# Reading a minibinder's interface with a RidA family protein

The target is a bacterial RidA family protein, possibly one domain of it: MIDTAKKEVIRPERGIHPLPWPYSHGIKVGNLLFIAGQVALDEELRLIGPGDAEAQARQTWKNIQTVVEAAGGKVTDVVRVTTYLADLADVDAIHKVRKEFFPSGDFPTATVVQAAKLGLPGLLLETEAFAIIGCS

The starting design is a 71-residue minibinder: GSNLKYIVVIRVRDGDKVTYNIFGYYPGLPEEKKAKKFIEENKDKIEKIFELVIDKKTETFEGKLIYKKKN

The predicted pose of the binder on its target:
């Protein structure tokens, strides 16, 4: 009971980029997992899919999956996402990729908004997420 | 040159403990010297150095692995 309030920093050993800023990829409290905004960077900090929102969305979801798996879950344990787009014209690309990661059709709750600017030039999107480990 | 910002991420191993050490700087400023000093002081323990270079004038960036320790 008392130990379920203790935070655990999730630090995947591989499969995701090192952090160039002071934050964590994931924080787990009990079975609740808070997932930092993910972007289309690979393990070596390279941008995947320049100019290609669908490719960036897939890499972003691969990074989300890596964090969830490092926390002992699976990507379908994600129950909430918020996606920040550079241009709302790319909304169909993020929806297509979401269907690929949730093939049952049991989609997470979601928000999409257009952001004035994202954290690195060339990013077309960023997705933050929340998972409940083991719920799916 | 343009106004380039460097972010250097240094993976250090001390026994079984691994840390990631982050330095952000513009060339020629004191923060660059702090990063170089950290590298010199820990060079036997450094496993990898990643570099992210951001050019706000051209709206581009490049990230890469610039050092990997070899056994």
């Amino acid at each position: 009971m008392i130990d379920t309030a203790k935070k655990e920093v999730i630090r995947p050993e591989r499969g995701i980029h090192p952090l160039p800023w002071p934050y964590s990829h994931g924080i787990k409290v009990g079975n609740l997992l808070f997932i930092a905004g993910q972007v289309a960077l690979d393990e070596e900090l390279r941008l995947i899919g320049p100019g290609d929102a669908e490719a960036q969305a897939r890499q972003t979801w691969k990074n989300i999956q890596t964090v969830v798996e490092a926390a002992g879950g699976k990507v379908t344990d994600v129950v909430r996402v918020t996606t920040y787009l550079a241009d709302l014209a790319d909304v169909d690309a993020i929806h297509k990729v979401r269907k690929e990661f949730f093939p049952s059709g049991d989609f997470p709750t979601a928000t999409v908004v257009q952001a004035a600017k994202l954290g690195l030039p060339g990013l077309l999107l960023e997705t933050e997420a929340f998972a409940i480990i083991g719920c799916s | 040159g343009s106004n380039l910002k460097y972010i250097v991420v240094i993976r250090v191993r001390d026994g079984d403990k691994v840390t990631y050490n982050i330095f952000g700087y513009y060339p020629g400023l004191p923060e660059e010297k702090k990063a170089k000093k950290f590298i010199e002081e820990n060079k036997d323990k450094i496993e990898k150095i990643f570099e992210l270079v951001i050019d706000k004038k051209t709206e581009t960036f490049e990230g890469k692995l610039i050092y990997k320790k070899k056994n």

The site lies on the target's loops and is largely nonpolar. One stretch presents Pro18, Pro20 and Trp21, another runs from Leu41 through Glu44 to Leu47, and a third presents Leu120 and Pro121. The binder meets them with side chains from four strands.

Every structure and every effect on binding described here comes from computation, not experiment. Each round applies substitutions to the best design so far, called the reference, and compares the result with it.

## Facing the target's leucines

Round 1. Is Leu52→Ala + Phe61→Asn likely to make the binder stickier toward the target?

Prediction: No, likely less sticky, and the starting design remains the reference. There, binder Leu52 rests against the target's Pro20, Trp21 and Leu120, while binder Phe61 lies against the target's Leu41, Leu47, Leu120 and Pro121. The variant has no reliable bound arrangement. Both substitutions remove nonpolar surface, a plausible cause, but their effects cannot be separated.

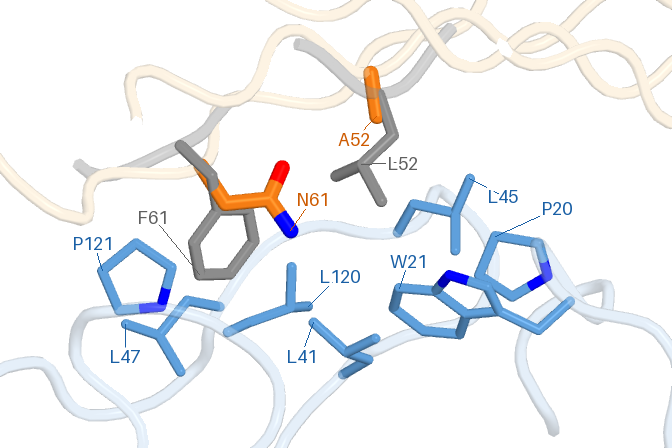
Phe61→Asn and Leu52→Ala, laid onto the earlier design's pose near target Trp21, Leu47 and Leu120, with old side chains gray, new ones orange and target residues blue. Dashes in these pictures mark polar contacts in a single prediction; the text counts only contacts that most of the models share.

Round 2. How is binding affected by Phe61→Tyr?

Prediction: Positively, and Tyr61 is carried forward. The ring keeps the same target partners and gains a hydrogen bond to the backbone of target Leu45. Tyrosine's hydroxyl probably explains the gain, adding a directional anchor without sacrificing aromatic packing. Other contacts shift too: binder Phe50 and Leu52 now meet target Leu45, Leu52 leaves target Pro20, and binder Ile7 eases away from target Pro20 and Trp21.

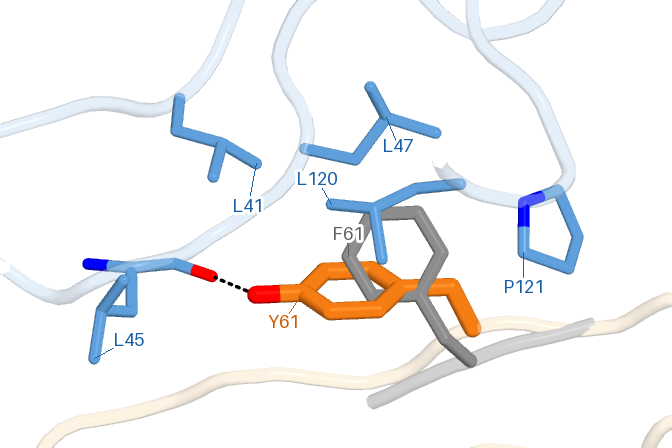
Phe61→Tyr among target Leu41, Leu45, Leu47, Leu120 and Pro121.

## The margins and the binder's loops

Round 3. Is binding worse or better with Lys5→Trp + Glu59→Phe?

Prediction: Much worse, so neither is kept. In the reference, binder Lys5 makes no consistent contact with the target, and binder Glu59 only grazes target Pro121. With large aromatic groups replacing both charged side chains, no convincing complex emerges. This round alone cannot show which substitution is responsible.

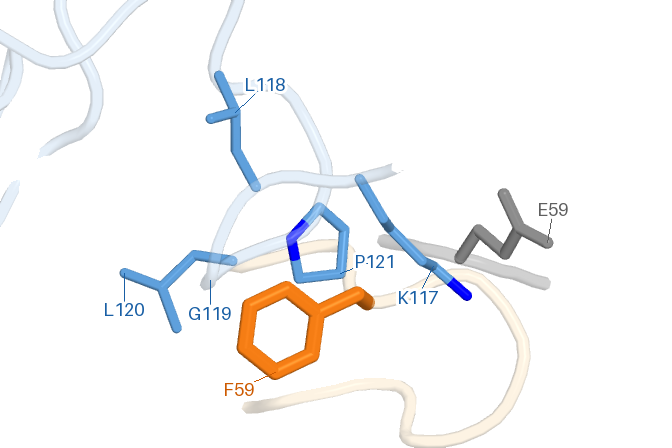
Glu59→Phe, laid onto the earlier design's pose, beside the target stretch from Lys117 to Pro121.

Round 4. Does Glu59→Phe alone leave the binder binding better or worse than the reference?

Prediction: Far worse, and Glu59 stays. The light contact with target Pro121 again gives way to an uncertain placement of the whole binder. Phenylalanine here is enough to produce a large loss, which leaves the effect of Trp5 unknown. Aromatic rings often pack well against proline, but this peripheral position may suit a flexible, polar side chain better.

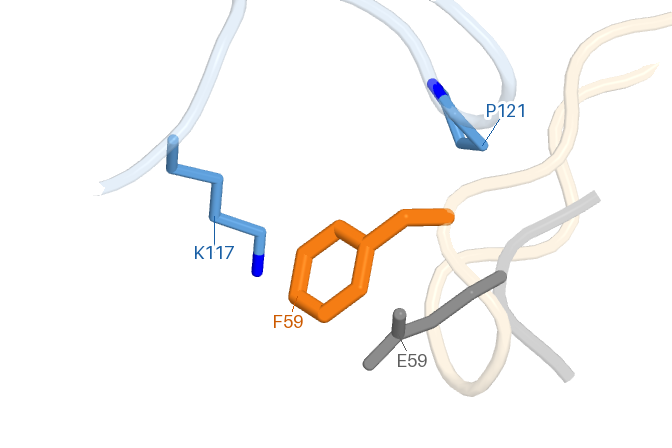
Glu59→Phe, laid onto the earlier design's pose, near target Lys117 and Pro121.

Round 5. Does Ile7→Asn help or hurt?

Prediction: It hurts badly, and Ile7 is retained. Binder Ile7 only brushes target Pro20 and Trp21 in the reference, yet the variant has no dependable docking position. So light a contact hardly explains the loss. Isoleucine favors strands much more than asparagine does, so it may also support the binder's sheet.

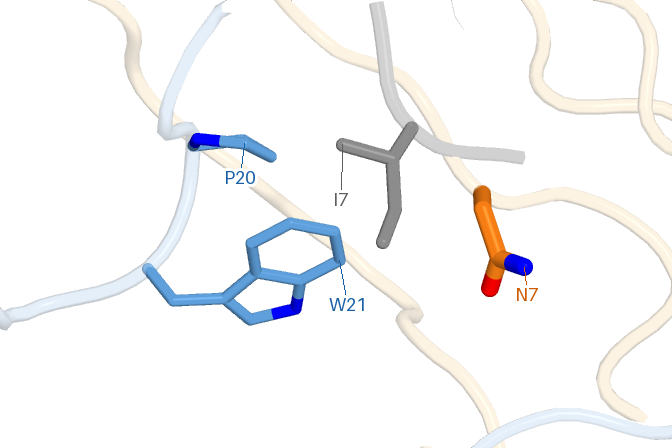
Ile7→Asn beside target Pro20 and Trp21.

Round 6. Is Gly1→Ser + Leu29→Asp likely to make the binder stickier?

Prediction: Yes, likely stickier, and both substitutions join the reference. These binder positions lie in loops, and neither has a lasting contact with the target before or after. The contacts therefore do not explain the gain, and neither substitution can be credited individually.

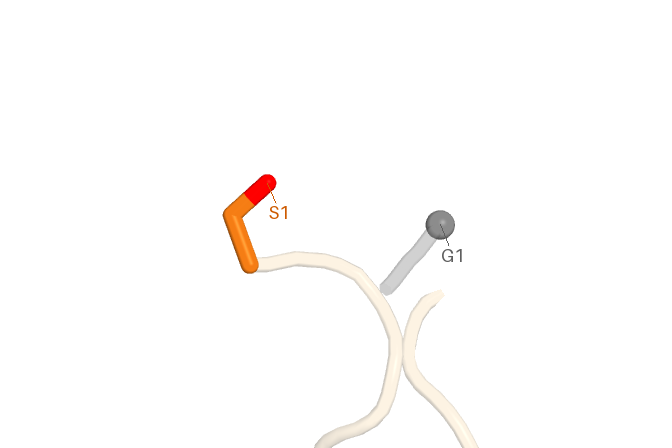
Gly1→Ser, with the old binder laid onto the new pose and no target residue close enough to be drawn.

## Along strand 4

Round 7. How is binding affected by Glu59→Gln?

Prediction: It isn't, really, and the reference keeps Glu59. Glutamine skims target Pro121 as glutamate does, and also lightly touches target Lys117. The two side chains are similar in size and both polar, but glutamine is uncharged. The negative charge thus seems dispensable here, even with a target lysine nearby.

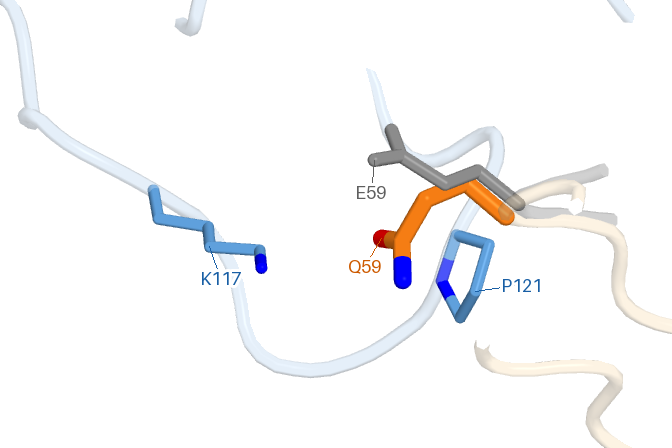
Glu59→Gln near target Lys117 and Pro121.

Round 8. Is binding worse or better with Glu59→Gly + Gly63→Ala?

Prediction: Much worse, and the pair is dropped. In the reference, binder Glu59 grazes target Pro121, and binder Gly63 sits just within reach of target Glu44, Leu45 and Arg46. The variant cannot be placed with confidence. Glycine at 59 could loosen the strand, or a methyl group at 63 could crowd the target loop; this round cannot distinguish the two.

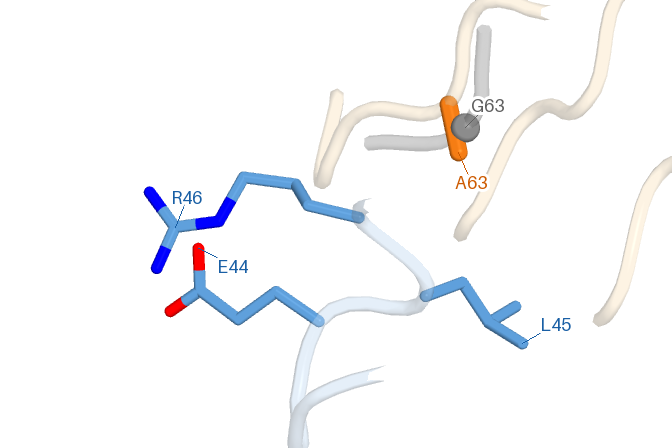
Gly63→Ala beside target Glu44, Leu45 and Arg46.

Round 9. With Ser1 and Asp29 now present, does Glu59→Phe leave binding better or worse than the reference?

Prediction: Far worse, so Glu59 stays again. As in round 4, a glancing contact with target Pro121 is replaced by no trustworthy complex. Since glutamine is tolerated, the trouble probably lies in the ring's bulk or nonpolar character rather than in the lost charge.

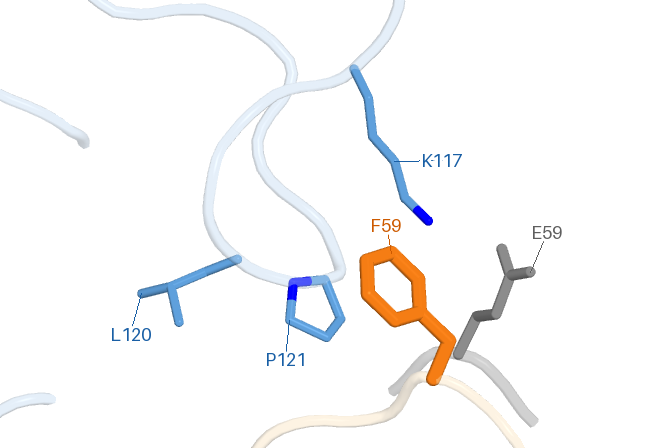
Glu59→Phe near target Lys117, Leu120 and Pro121.

## Across the face of the sheet

Round 10. Does Tyr20→Ile help or hurt?

Prediction: It hurts greatly, and Tyr20 is kept. This binder residue, on strand 2, lies against target Pro18, and with isoleucine the binder's position becomes doubtful. Isoleucine is nonpolar and suits strands, but it is shorter and has neither a flat face nor a hydroxyl. The proline may need an aromatic ring to rest on.

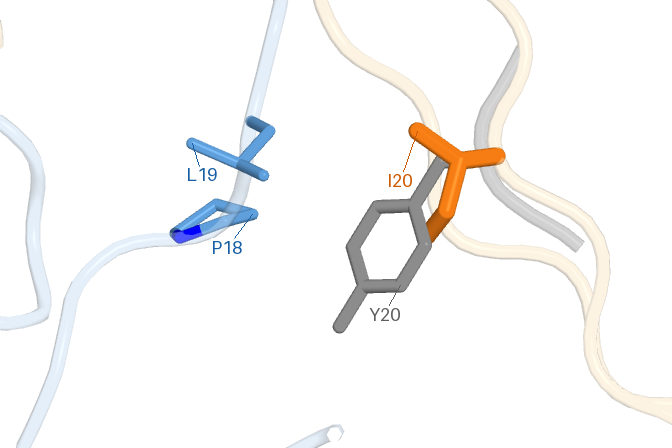
Tyr20→Ile, laid onto the earlier design's pose, near target Pro18 and Leu19.

Round 11. Is Ile54→Leu likely to make the binder stickier?

Prediction: No, likely less sticky, and the reference is unchanged. Binder residue 54, on strand 3, now packs against target Pro121, and does so with either side chain, so the contacts do not account for the loss. Isoleucine branches closer to the backbone than leucine, which may give a better fit or a steadier strand.

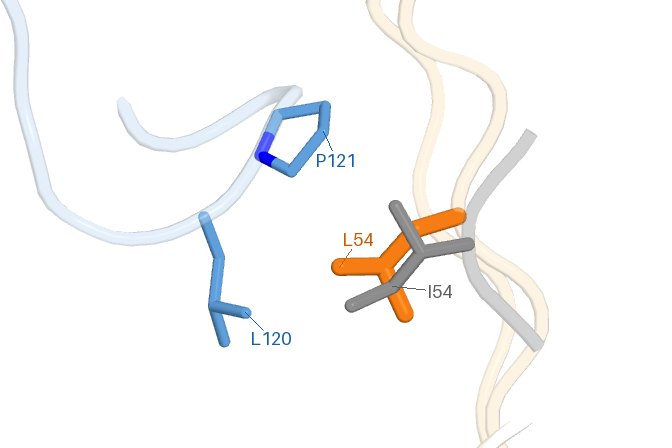
Ile54→Leu beside target Leu120 and Pro121.

Round 12. How is binding affected by Tyr61→Trp + Leu65→Val?

Prediction: Very negatively, and neither is adopted. In the reference, binder Tyr61 nestles among the target's leucines and Pro121 and bonds to the target's Leu45 backbone, while binder Leu65 leans on target Glu44. The variant yields no credible complex. Tryptophan is larger and lacks the hydroxyl, and valine has less reach than leucine, so either or both could be responsible.

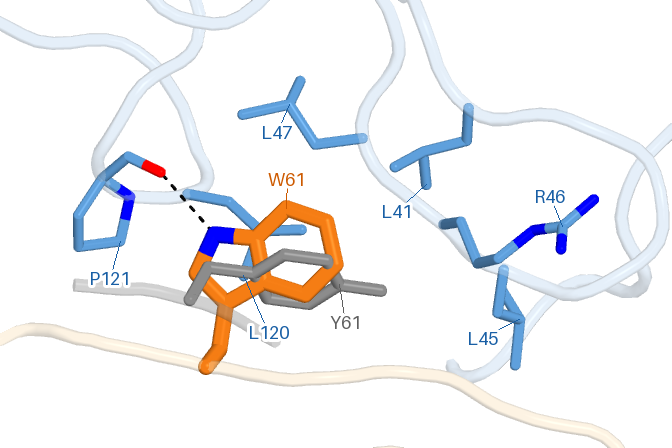
Tyr61→Trp among target Leu41, Leu45, Arg46, Leu47, Leu120 and Pro121.

Round 13. Is binding worse or better with Gly63→Lys?

Prediction: Much worse, and Gly63 stays. Binder Gly63 lightly touches the target from Glu44 to Arg46, whereas the lysine variant finds no well-defined position. A positive charge might seem a good match for target Glu44, but there may be no room for a side chain where the strand passes this loop.

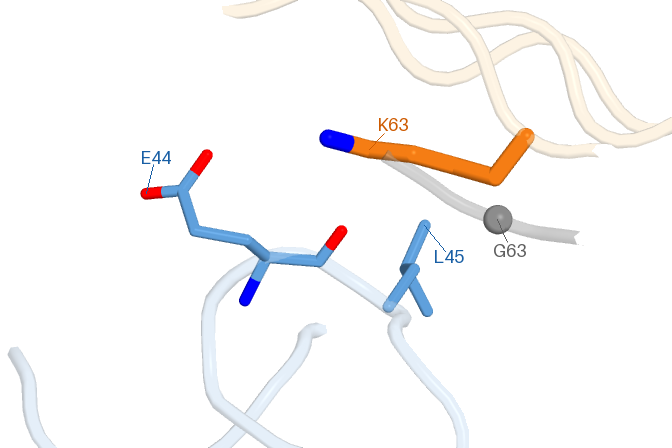
Gly63→Lys beside target Glu44 and Leu45.

Round 14. Does Phe50→Asn + Thr60→Ala leave binding better or worse than the reference?

Prediction: Far worse, so both are discarded. Binder Phe50 bridges two target loops, touching Pro18, Glu44 and Leu45, while binder Thr60 only brushes target Pro121. With both replaced, the bound arrangement is unreliable. Losing the bridging ring is the more obvious suspect, but threonine also favors strands, and neither substitution is tested alone.

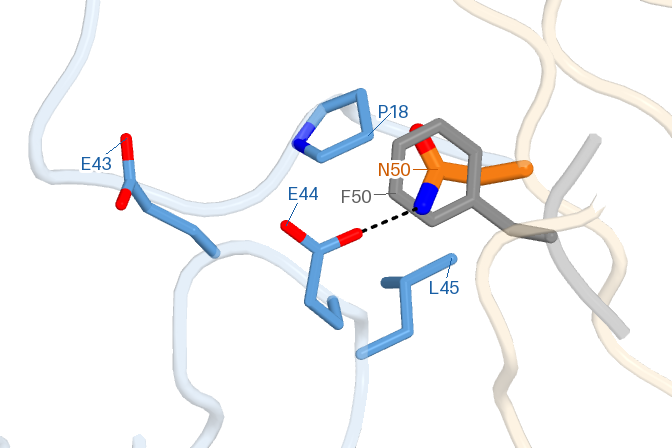
Phe50→Asn near target Pro18, Glu43, Glu44 and Leu45.

## Where strands 3 and 4 meet the target

Round 15. Does Leu52→Ile help or hurt?

Prediction: It helps, and Ile52 enters the reference. Both side chains touch target Pro20, Trp21 and Leu45, so no new partner explains the gain. Isoleucine keeps the nonpolar volume and may fit more snugly or stiffen the strand. This echoes the predicted preference for isoleucine over leucine at binder position 54.

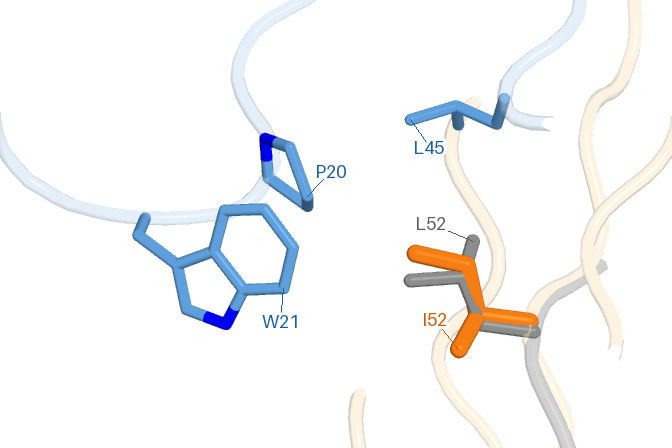
Leu52→Ile against target Pro20, Trp21 and Leu45.

Round 16. Is Gly63→Ala alone likely to make the binder stickier?

Prediction: No, likely far less sticky, and Gly63 is retained. Alanine presses on target Leu45 where glycine only grazes the loop. However, binder Val9 and Phe50 lose target Pro18, and binder Ile52 loses target Trp21. The methyl group seems to act as a wedge, gaining a local contact while displacing the sheet. Crowding would also fit the losses in rounds 8 and 13.

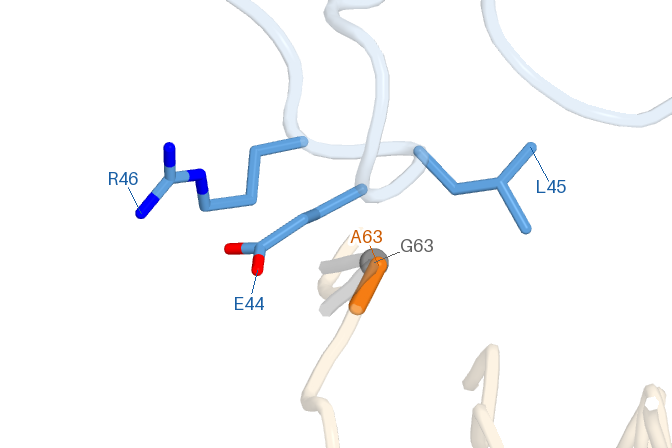
Gly63→Ala beside target Glu44, Leu45 and Arg46.

Round 17. How is binding affected by Ile54→Gly?

Prediction: Very negatively, and Ile54 stays. Glycine removes the side chain that meets target Pro121, and the binder no longer docks convincingly. It also makes the backbone more flexible. Together with the smaller loss for leucine, this suggests that the position needs both nonpolar bulk and a particular shape.

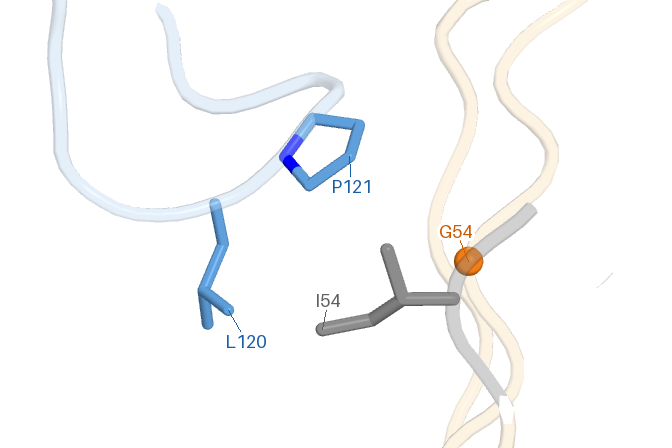
Ile54→Gly near target Leu120 and Pro121.

## The resulting design

The best design overall carries Gly1→Ser + Leu29→Asp + Leu52→Ile + Phe61→Tyr. It is predicted to bind far better than the starting design, and its interface is modelled with confidence.

Its sequence is: SSNLKYIVVIRVRDGDKVTYNIFGYYPGDPEEKKAKKFIEENKDKIEKIFEIVIDKKTETYEGKLIYKKKN

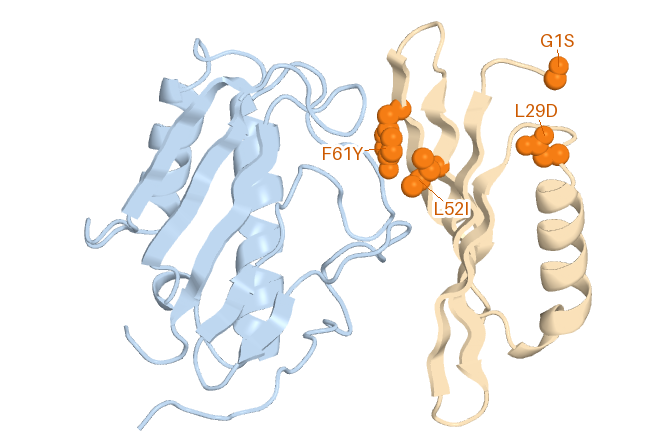
The whole final complex, with the target pale blue, the binder pale orange and the side chains that differ from the start as orange spheres.

## What this target wants from a binder

The predictions favor a sheet with a closely fitted, mostly nonpolar face. At binder position 61 they favor tyrosine, which packs against target Leu41, Leu47, Leu120 and Pro121 while hydrogen bonding to the target's Leu45 backbone. They prefer isoleucine to leucine at binder position 52, against target Pro20, Trp21 and Leu45, and at binder position 54, against target Pro121.

On the other side of the site, the modelled interface sets binder Tyr20 and Phe50 against target Pro18, though the evidence for Phe50 comes from a paired substitution. Binder Ile7 meets target Trp21, and binder Val9 and Ile22 cover target Pro20. Binder Leu65 rests on target Glu44. Val9 and Ile22 are never varied, and Leu65 never alone.

Lightly touching positions matter too. The predictions favor glycine at binder position 63 and a polar glutamate or glutamine at 59. They argue against even a small side chain at 63, phenylalanine at 59, asparagine at 7, isoleucine at 20 and glycine at 54.